# A minibinder against a Methanospirillum molybdenum cofactor biosynthesis protein

The site on this Methanospirillum molybdenum cofactor biosynthesis protein posed a mixed chemical problem. An exposed strand offered backbone hydrogen bonds, while the helix beside it presented hydrophobic side chains interspersed with charged ones. A binder had to cover the nonpolar surface without stranding the polar groups.

Target sequence: MQKNLTIEWQHIGKNISTTCVRCNATGITLLQVIEDLKPELMKNDVHIAFKETVLSNDQLPESNRIIINGKALEDYLKNARVIQTPCQSCACIVNNETAECRAIEISDELYESIPAEIIHNVLIRIIRGDESSSDSKGSCCCQ

Starting binder, 65 residues: QEERFYDFFFFSEEAEKDFREFQRKNGPDAKEKFLKLYEKNSDKVMYRFLKVVVEKVEKELKKNQ

Folding the sequences together gives this model.
């Protein structure tokens, strides 16, 4: 049975090169991880739908975010929380010197851009069936 | 707010196919020439993904030589 995996990247700024530094780094890293996982996706018959969500500037608090099957990346992690930290490139984009962007804190380590290892480890678990966005009741549905 | 959707499997396979064909016609400096055809889209997600695929293919070819 083919599985569908929706991966969404949310960022302010019209395009990847005009978004904030954190978002740009996260986006490029995400693309690299997805391509590196292609053999595993094929082995497990997983189809990826990639969604890029270009946020308006008033949605800055949501920027630099990865959502997998409707669930934020950090919600697949233990000991992770989202905080807002000062962001110079975001400040320039939204013309607000005190602007902040999302960062992820995991076990007392702060990541302003989401590192490849974190993305990879979450995706590989989902691809191999170690994480599920639905419980056993969802397995009876047609696909 | 604006949403953009991409089919990465289809694109990854087409990009690899197109680059290998271009490389066969254009010789050892094909990567830079190939990417230059798309440089006015260099600020877009699809261009960044194209670059990821092309660099992976080129790395695999050098490894096998």
């Amino acid at each position: 049975m083919q599985k569908n995996l929706t991966i969404e990247w949310q960022h302010i700024g019209k395009n990847i090169s005009t978004t904030c530094v954190r978002c740009n780094a996260t986006g490029i890293t995400l693309l690299q991880v997805i391509e590196d996982l292609k053999p595993e996706l094929m082995k497990n018959d997983v189809h990826i739908a990639f969604k890029e969500t270009v946020l308006s500037n008033d949605q800055l608090p949501e920027s630099n975010r990865i959502i997998i099957n409707g669930k934020a990346l950090e919600d697949y992690l233990k000991n992770a929380r989202v905080i807002q930290t000062p962001c110079q490139s975001c400040a320039c984009i939204v013309n607000n010197e005190t602007a902040e962007c999302r960062a992820i804190e995991i076990s007392d380590e702060l990541y302003e851009s989401i590192p490849a290892e974190i993305i990879h480890n979450v995706l590989i678990r989902i691809i191999r069936g170690d994480e599920s966005s639905s419980d056993s009741k969802g397995s009876c549905c047609c696909q | 707010q604006e949403e953009r959707f991409y089919d990465f499997f289809f694109f990854s396979e087409e990009a690899e196919k197109d680059f290998r064909e271009f490389q066969r016609k254009n010789g050892p400096d094909a990567k830079e020439k190939f990417l230059k055809l798309y440089e006015k889209n260099s600020d877009k997600v699809m261009y960044r993904f194209l670059k990821v695929v092309v660099e992976k293919v080129e790395k695999e070819l050098k490894k096998n030589q």

All structures and outcomes here were computed, and none was measured in an assay. The binder paired its strand with the target's and set its first and third helices against the adjoining surface. Each trial applied swaps to the template, the best design so far. Swapped residues always belong to the binder, and their contact partners to the target.

## Trial 1: Glu2Asn/Val45Phe

Glu2 paired through its backbone with target Val54, and Val45 lay against Trp9, Ile16, Leu31 and Glu52. Predicted binding was essentially unchanged. Asn2 kept the pairing and Phe45 also reached Phe50, but losses elsewhere may have offset that gain.

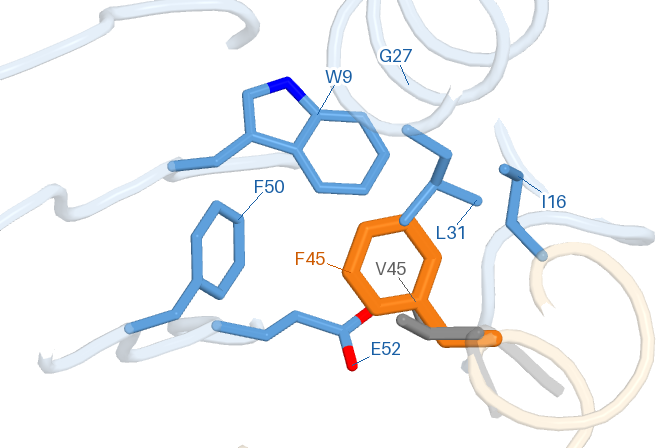
Val45Phe near target Trp9, Leu31 and Phe50, with the old side chain gray, the new one orange and target residues blue. In every panel, a dashed line is a polar contact in that particular model; the discussion ignores those that don't recur across predictions.

## Trial 2: Arg4Glu/Tyr6Ser

Arg4 formed a salt bridge with target Glu52 and hydrogen bonds to Lys14 and Asn15. Tyr6 rested on Phe50 and hydrogen-bonded to Glu52. The variant ranked far worse, with no reliable binding geometry. Glu52 had probably lost two partners and gained a repelling neighbor.

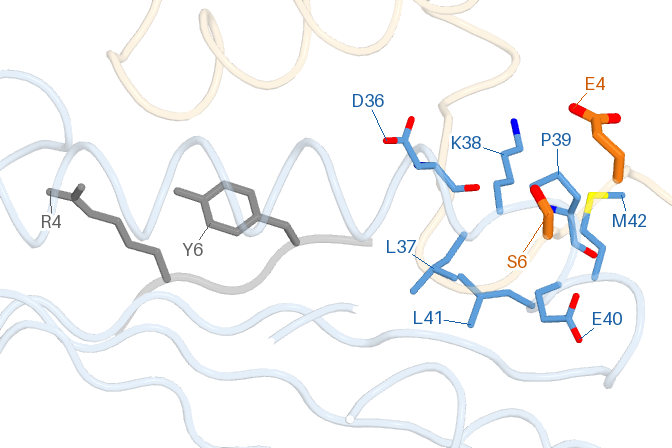
Arg4Glu/Tyr6Ser overlaid on the template's pose, with target Asp36 through Met42.

## Trial 3: Gln1Arg/Arg4Glu

Gln1 touched target Thr53 and hydrogen-bonded to Gln59, while Arg4 bridged to Glu52. The modelled interaction got weaker. Arg1 reached Leu55 but lost the Gln59 bond, and Glu4 kept only its backbone pairing, suggesting that pairing could not replace charge complementarity.

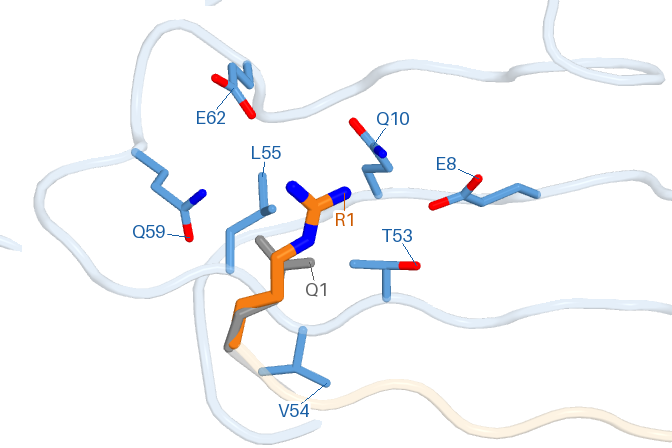
Gln1Arg with target Thr53, Leu55 and Gln59.

## Trial 4: Phe8Glu/Val52Tyr

Phe8 nestled among target Leu31, Ile34 and Phe50, and Val52 met Gln32 and Glu35. The swaps were predicted to diminish binding greatly, and the binder's placement became uncertain. Burying a carboxylate among hydrophobic groups was a plausible cost, though tyrosine's bulk could also have interfered.

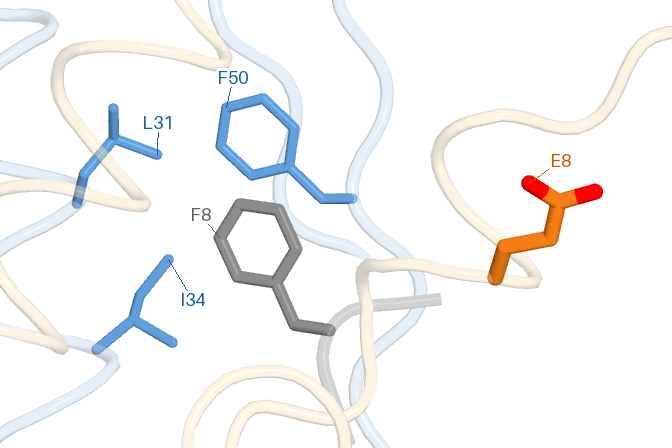
Phe8Glu overlaid on the template's pose, with target Leu31, Ile34 and Phe50.

## Trial 5: Gln1Lys/Glu13Asp/Asp43Thr

Gln1 bonded to target Gln59, Glu13 grazed Lys38, and Asp43 hydrogen-bonded to Asn15 and the Ile16 backbone. The design ranked much worse. Asp13 gained a salt bridge to Lys38, but Lys1 and Thr43 largely let go of the target, which apparently mattered more.

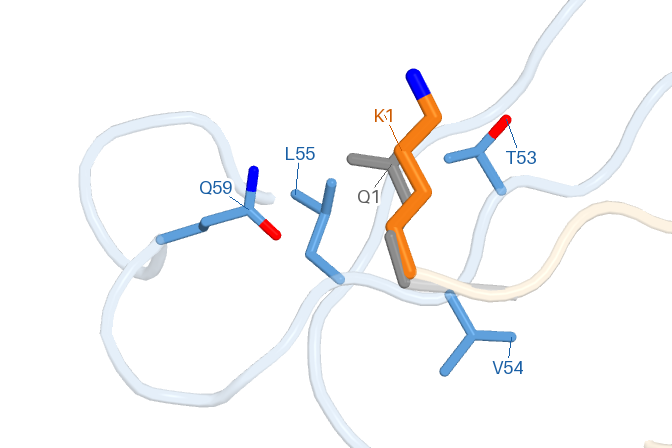
Gln1Lys beside target Thr53, Val54 and Gln59.

## Trial 6: Glu3Asp/Arg4Lys/Lys56Ile

The old residues formed salt bridges with target Lys51, Glu52 and Glu35, respectively. Predicted binding weakened sharply, and no dependable complex emerged. Two swaps preserved charge, so reach and hydrogen-bond geometry may have mattered, but removal of Lys56's charge confounded that reading.

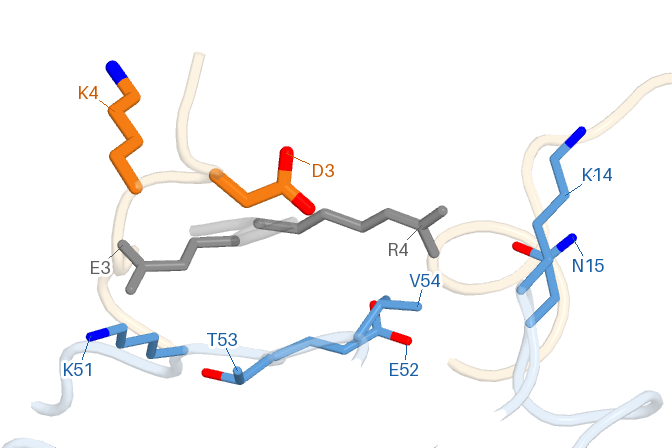
Arg4Lys and Glu3Asp overlaid on the template's pose, near target Lys51 and Glu52.

## Trial 7: Arg4Asn/Ser12Tyr

Arg4 engaged target Glu52, and Ser12 hydrogen-bonded to Glu35 and Lys38. This pair ranked far below the template and gave no trustworthy pose. Asparagine could not supply the salt bridge, and tyrosine may have crowded the target helix.

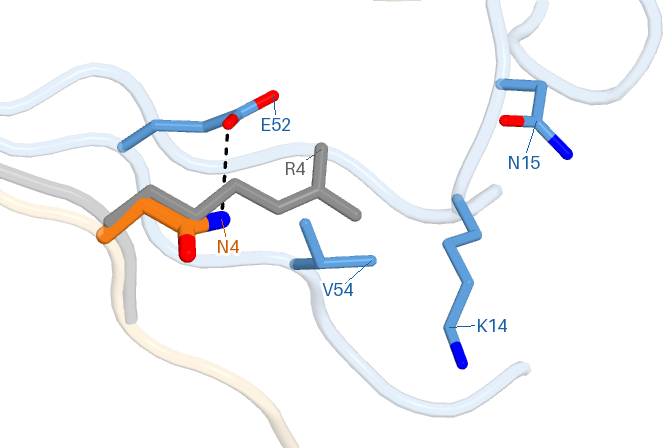
Arg4Asn with target Lys14, Asn15 and Glu52.

## Trial 8: Tyr6Val/Ser12Phe

Tyr6 contacted target Phe50 and Glu52, while Ser12 linked Glu35 and Lys38. The modelled interaction became much weaker, without a settled arrangement. Both swaps removed hydroxyls from beside charged groups, a likely penalty even with Arg4 intact.

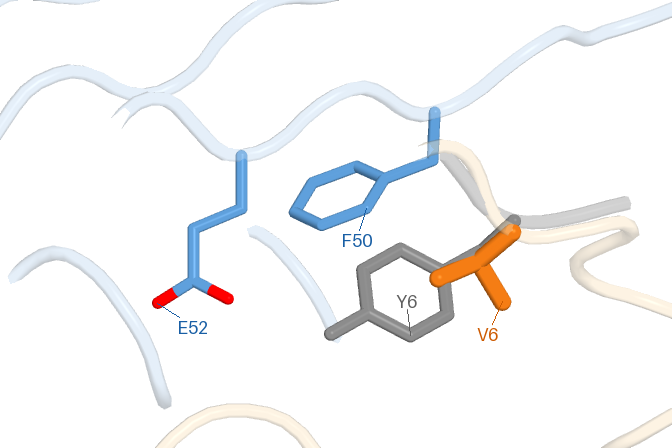
Tyr6Val with target Phe50 and Glu52.

## Trial 9: Glu2Met/Glu13Asn

Glu2 made a backbone bond to target Val54, and Glu13 only brushed Lys38. Together the swaps were predicted to strengthen binding, and both entered the template. Met2 preserved the pairing, while Asn13 hydrogen-bonded to Lys38. That bond may have helped, as may shedding two negative charges.

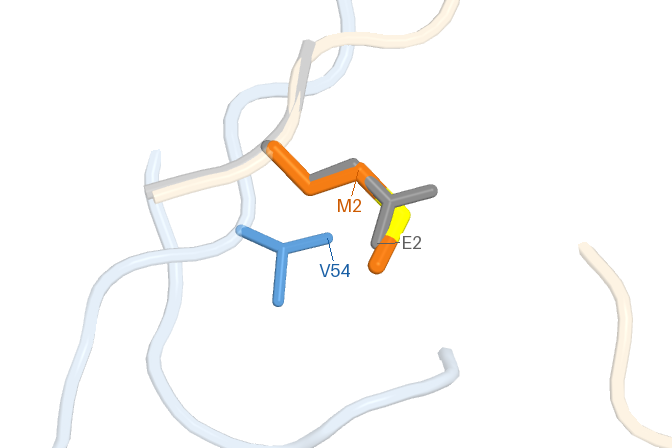
Glu2Met beside target Val54.

## Trial 10: Arg4Met/Phe5Tyr/Ser12Asn

Arg4 bridged to target Glu52, Phe5 leaned on Lys51, and Ser12 bonded to Glu35 and Lys38. The ranking fell steeply, leaving the docking uncertain. Methionine offered length without charge, a likely handicap here, although the other swaps could have contributed.

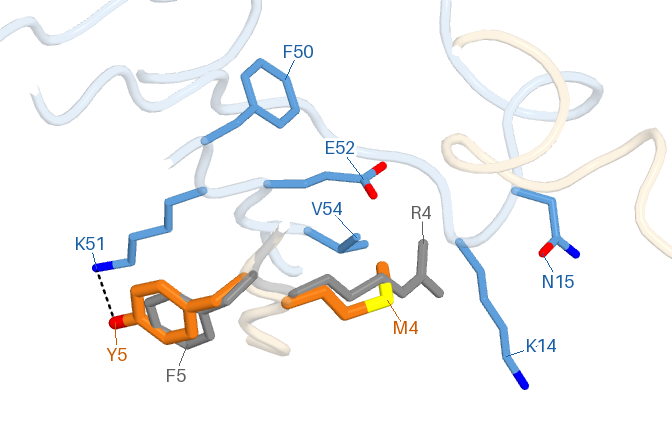
Arg4Met and Phe5Tyr near target Lys51 and Glu52.

## Trial 11: Glu3Gln/Phe8Leu

Glu3 formed a salt bridge with target Lys51, and Phe8 now touched Leu31 and Phe50. The variant ranked better and became the template. Gln3 traded the bridge for a hydrogen bond to Thr53, Leu8 met Ile34 and Phe50, and binder Phe9 gained Ile34 and Ile48. The smaller leucine perhaps let the helix seat more closely, outweighing Arg4's lost bonds to Lys14 and Asn15.

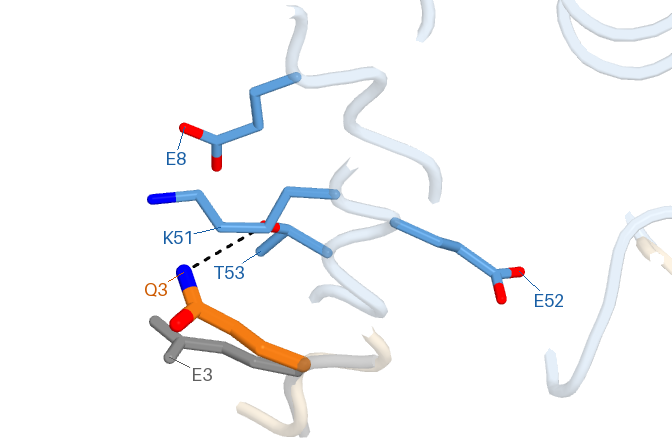
Glu3Gln with target Lys51 and Thr53.

## Trial 12: Arg4Phe/Lys56Glu

Arg4 and Lys56 countered the charges of target Glu52 and Glu35. Their replacement was predicted to weaken binding severely, and no credible pose remained. Neither new residue could make those salt bridges, and Glu56 would probably have repelled Glu35.

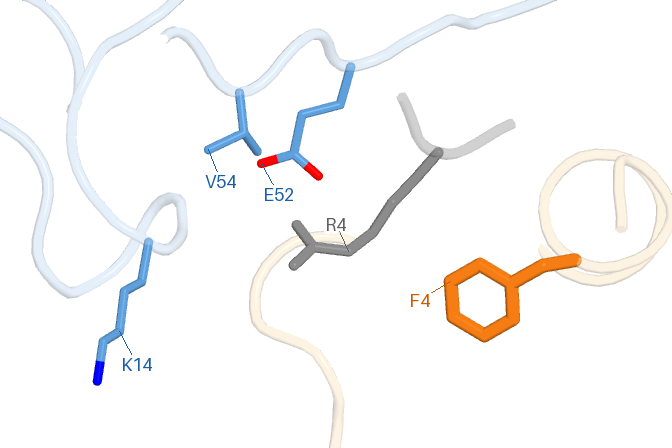
Arg4Phe overlaid on the template's pose, with target Lys14, Glu52 and Val54.

## Trial 13: Met2Asn/Phe9Leu/Asn13Gln

Met2 paired with target Val54, Phe9 covered Ile34, Lys38, Leu41 and Ile48, and Asn13 bonded to Lys38. The ranking hardly moved. Leu9 retained all but Ile34, and Gln13 lost the Lys38 bond, suggesting that neither contact was indispensable.

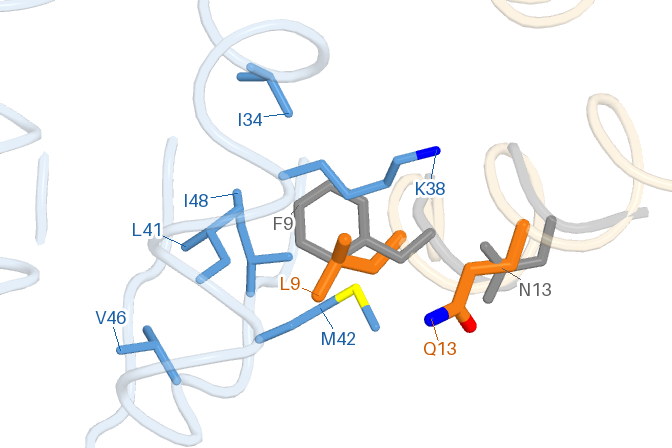
Phe9Leu and Asn13Gln near target Ile34, Lys38 and Met42.

## Trial 14: Val45Leu/Val52Ile/Leu61Ile

Val45 now touched target Ile16 and Leu31, Val52 met Gln32 and Glu35, and Leu61 had no lasting contact. The swaps were predicted to boost binding, and all were carried forward. Leu45 spanned Trp9, Leu31, Phe50 and Glu52, while Ile52 added Leu31. Modest enlargement probably improved the packing, although phenylalanine at 45 had reached similar partners without benefit in trial 1.

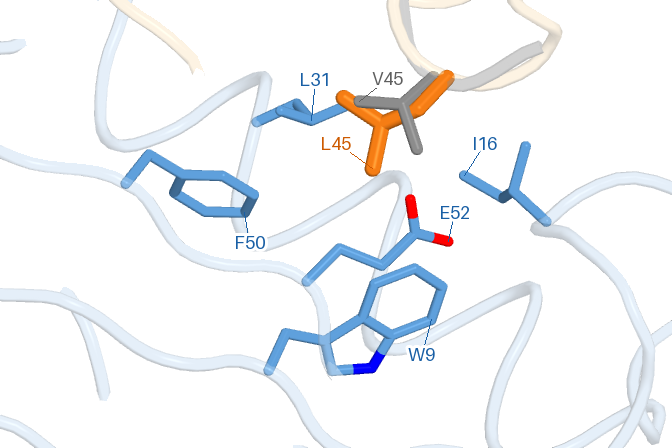
Val45Leu among target Trp9, Leu31, Phe50 and Glu52.

## Trial 15: Gln1Thr/Leu8Trp/Asn13Tyr

Gln1 contacted target Thr53 and Gln59, Leu8 sat among Leu31, Ile34 and Phe50, and Asn13 bonded to Lys38. The modelled interaction got far weaker. Thr1 kept only Gln59, and Tyr13 disengaged. Trp8 retained leucine's partners, but its bulk may explain why binder Phe9 lost Ile34 and Ile48.

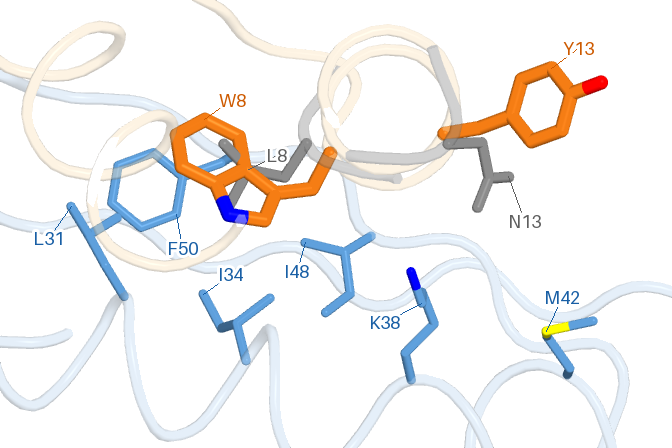
Leu8Trp and Asn13Tyr near target Ile34, Lys38 and Phe50.

## Trial 16: Met2Asn/Lys44Pro

Met2 paired with target Val54, and Lys44 rested against Asn15. Predicted binding stayed level. Both contacts survived, so neither appeared to require a particular side chain.

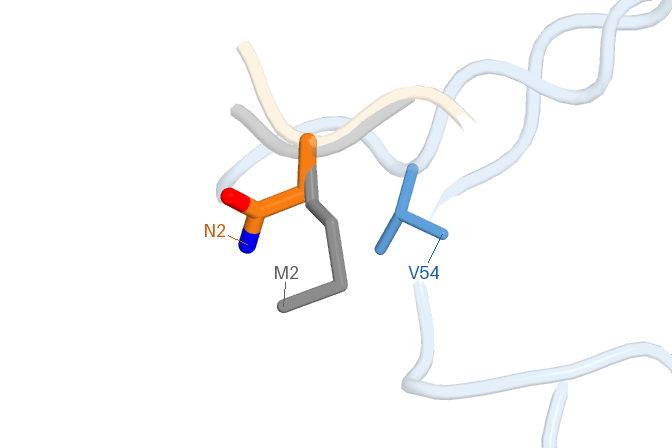
Met2Asn beside target Val54.

## Trial 17: Gln3Pro/Arg4Glu

Gln3 touched target Lys51 and bonded to Thr53, while Arg4 engaged Lys14 and Glu52. The design ranked worse. Pro3 kept only Lys51, Glu4 scarcely reached the target, and binder Met2 lost its backbone pairing. Proline's constrained backbone and the reversed charge probably displaced the strand.

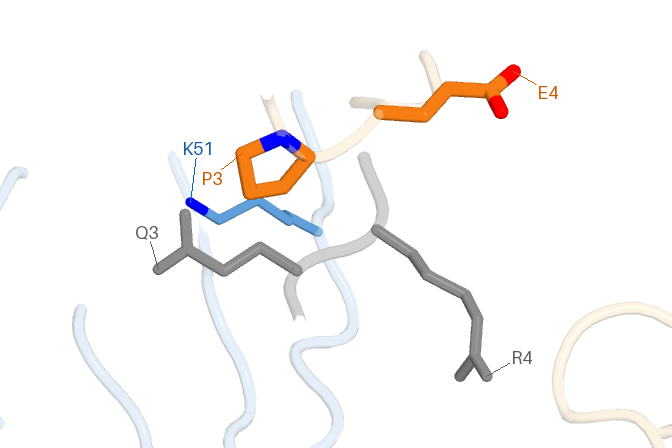
Arg4Glu and Gln3Pro near target Lys51, with the old binder overlaid on the new pose.

## Trial 18: Met2Trp/Tyr6Met/Lys56Ala

Met2 paired with target Val54, Tyr6 contacted Phe50 and Glu52, and Lys56 bridged to Glu35. These swaps were predicted to diminish binding. Trp2 added packing on Val54 and Met6 still covered Phe50, but the bonds from positions 6 and 56 to the glutamates vanished, a likely source of the loss.

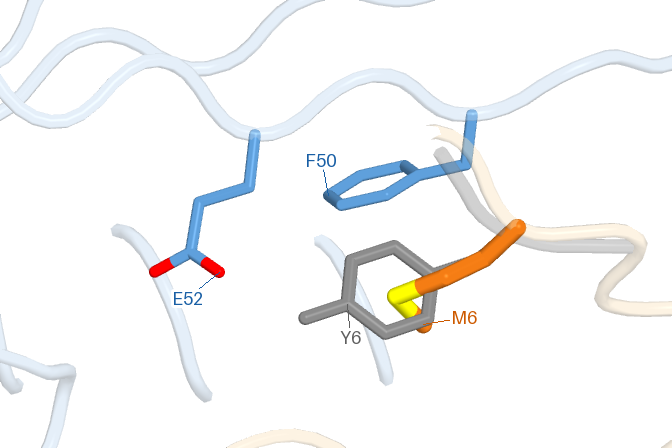
Tyr6Met with target Phe50 and Glu52.

## Trial 19: Leu8Val/Leu45Glu

Both leucines touched target Leu31 and Phe50, with Leu8 also meeting Ile34, and Leu45 meeting Trp9 and Glu52. The modelled interaction weakened greatly. Val8 contacted only Ile34 and Ile48, while Glu45 turned toward Asn15 and Ile16, close to the like charge of Glu52. Poorer hydrophobic coverage and repulsion probably combined.

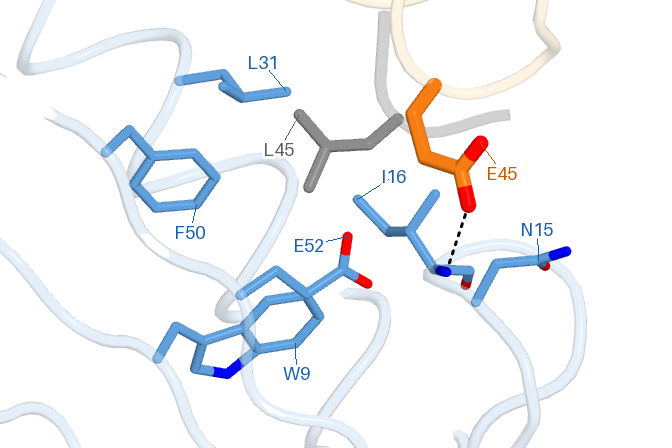
Leu45Glu near target Asn15, Ile16 and Glu52.

## What the target wants from a binder

The best design came from trial 14 and carried Glu2Met/Glu3Gln/Phe8Leu/Glu13Asn/Val45Leu/Val52Ile/Leu61Ile. It ranked far better than the start, with a confidently modelled interface.

Final binder: QMQRFYDLFFFSNEAEKDFREFQRKNGPDAKEKFLKLYEKNSDKLMYRFLKIVVEKVEKEIKKNQ

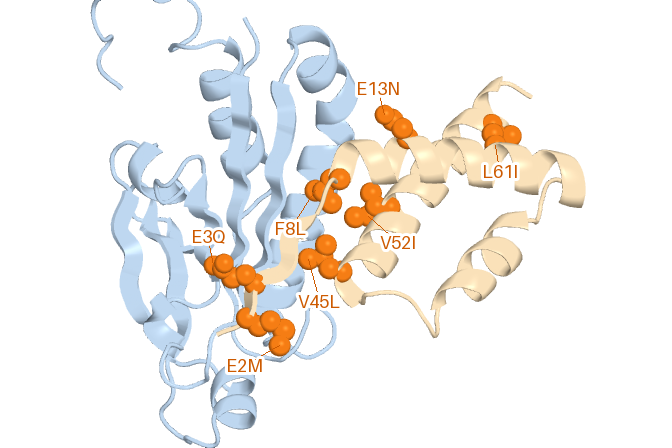
The final complex, with the target pale blue, the binder pale orange and side chains that differ from the start as orange spheres.

Because swaps always came in groups, individual preferences remain inferences. The predictions favor a binder strand that pairs through positions 2, 4 and 6 with target Val54, Glu52 and Phe50. Position 2 tolerated varied side chains, but every variant lacking Arg4 or Tyr6, the polar partners of Glu52, ranked worse. So did every variant lacking the small hydroxyl side chain of Ser12 or the positive charge of Lys56, both facing Glu35.

Around target Leu31, Ile34 and Phe50, the predictions favor medium-sized aliphatic residues: leucine at binder positions 8 and 45 and isoleucine at 52, with phenylalanine or leucine at 9. Neutral amides suited positions 3 and 13. The modelled results argue against carboxylates at 4, 8 or 45, proline within the strand, tryptophan at 8 and aromatic rings at 12.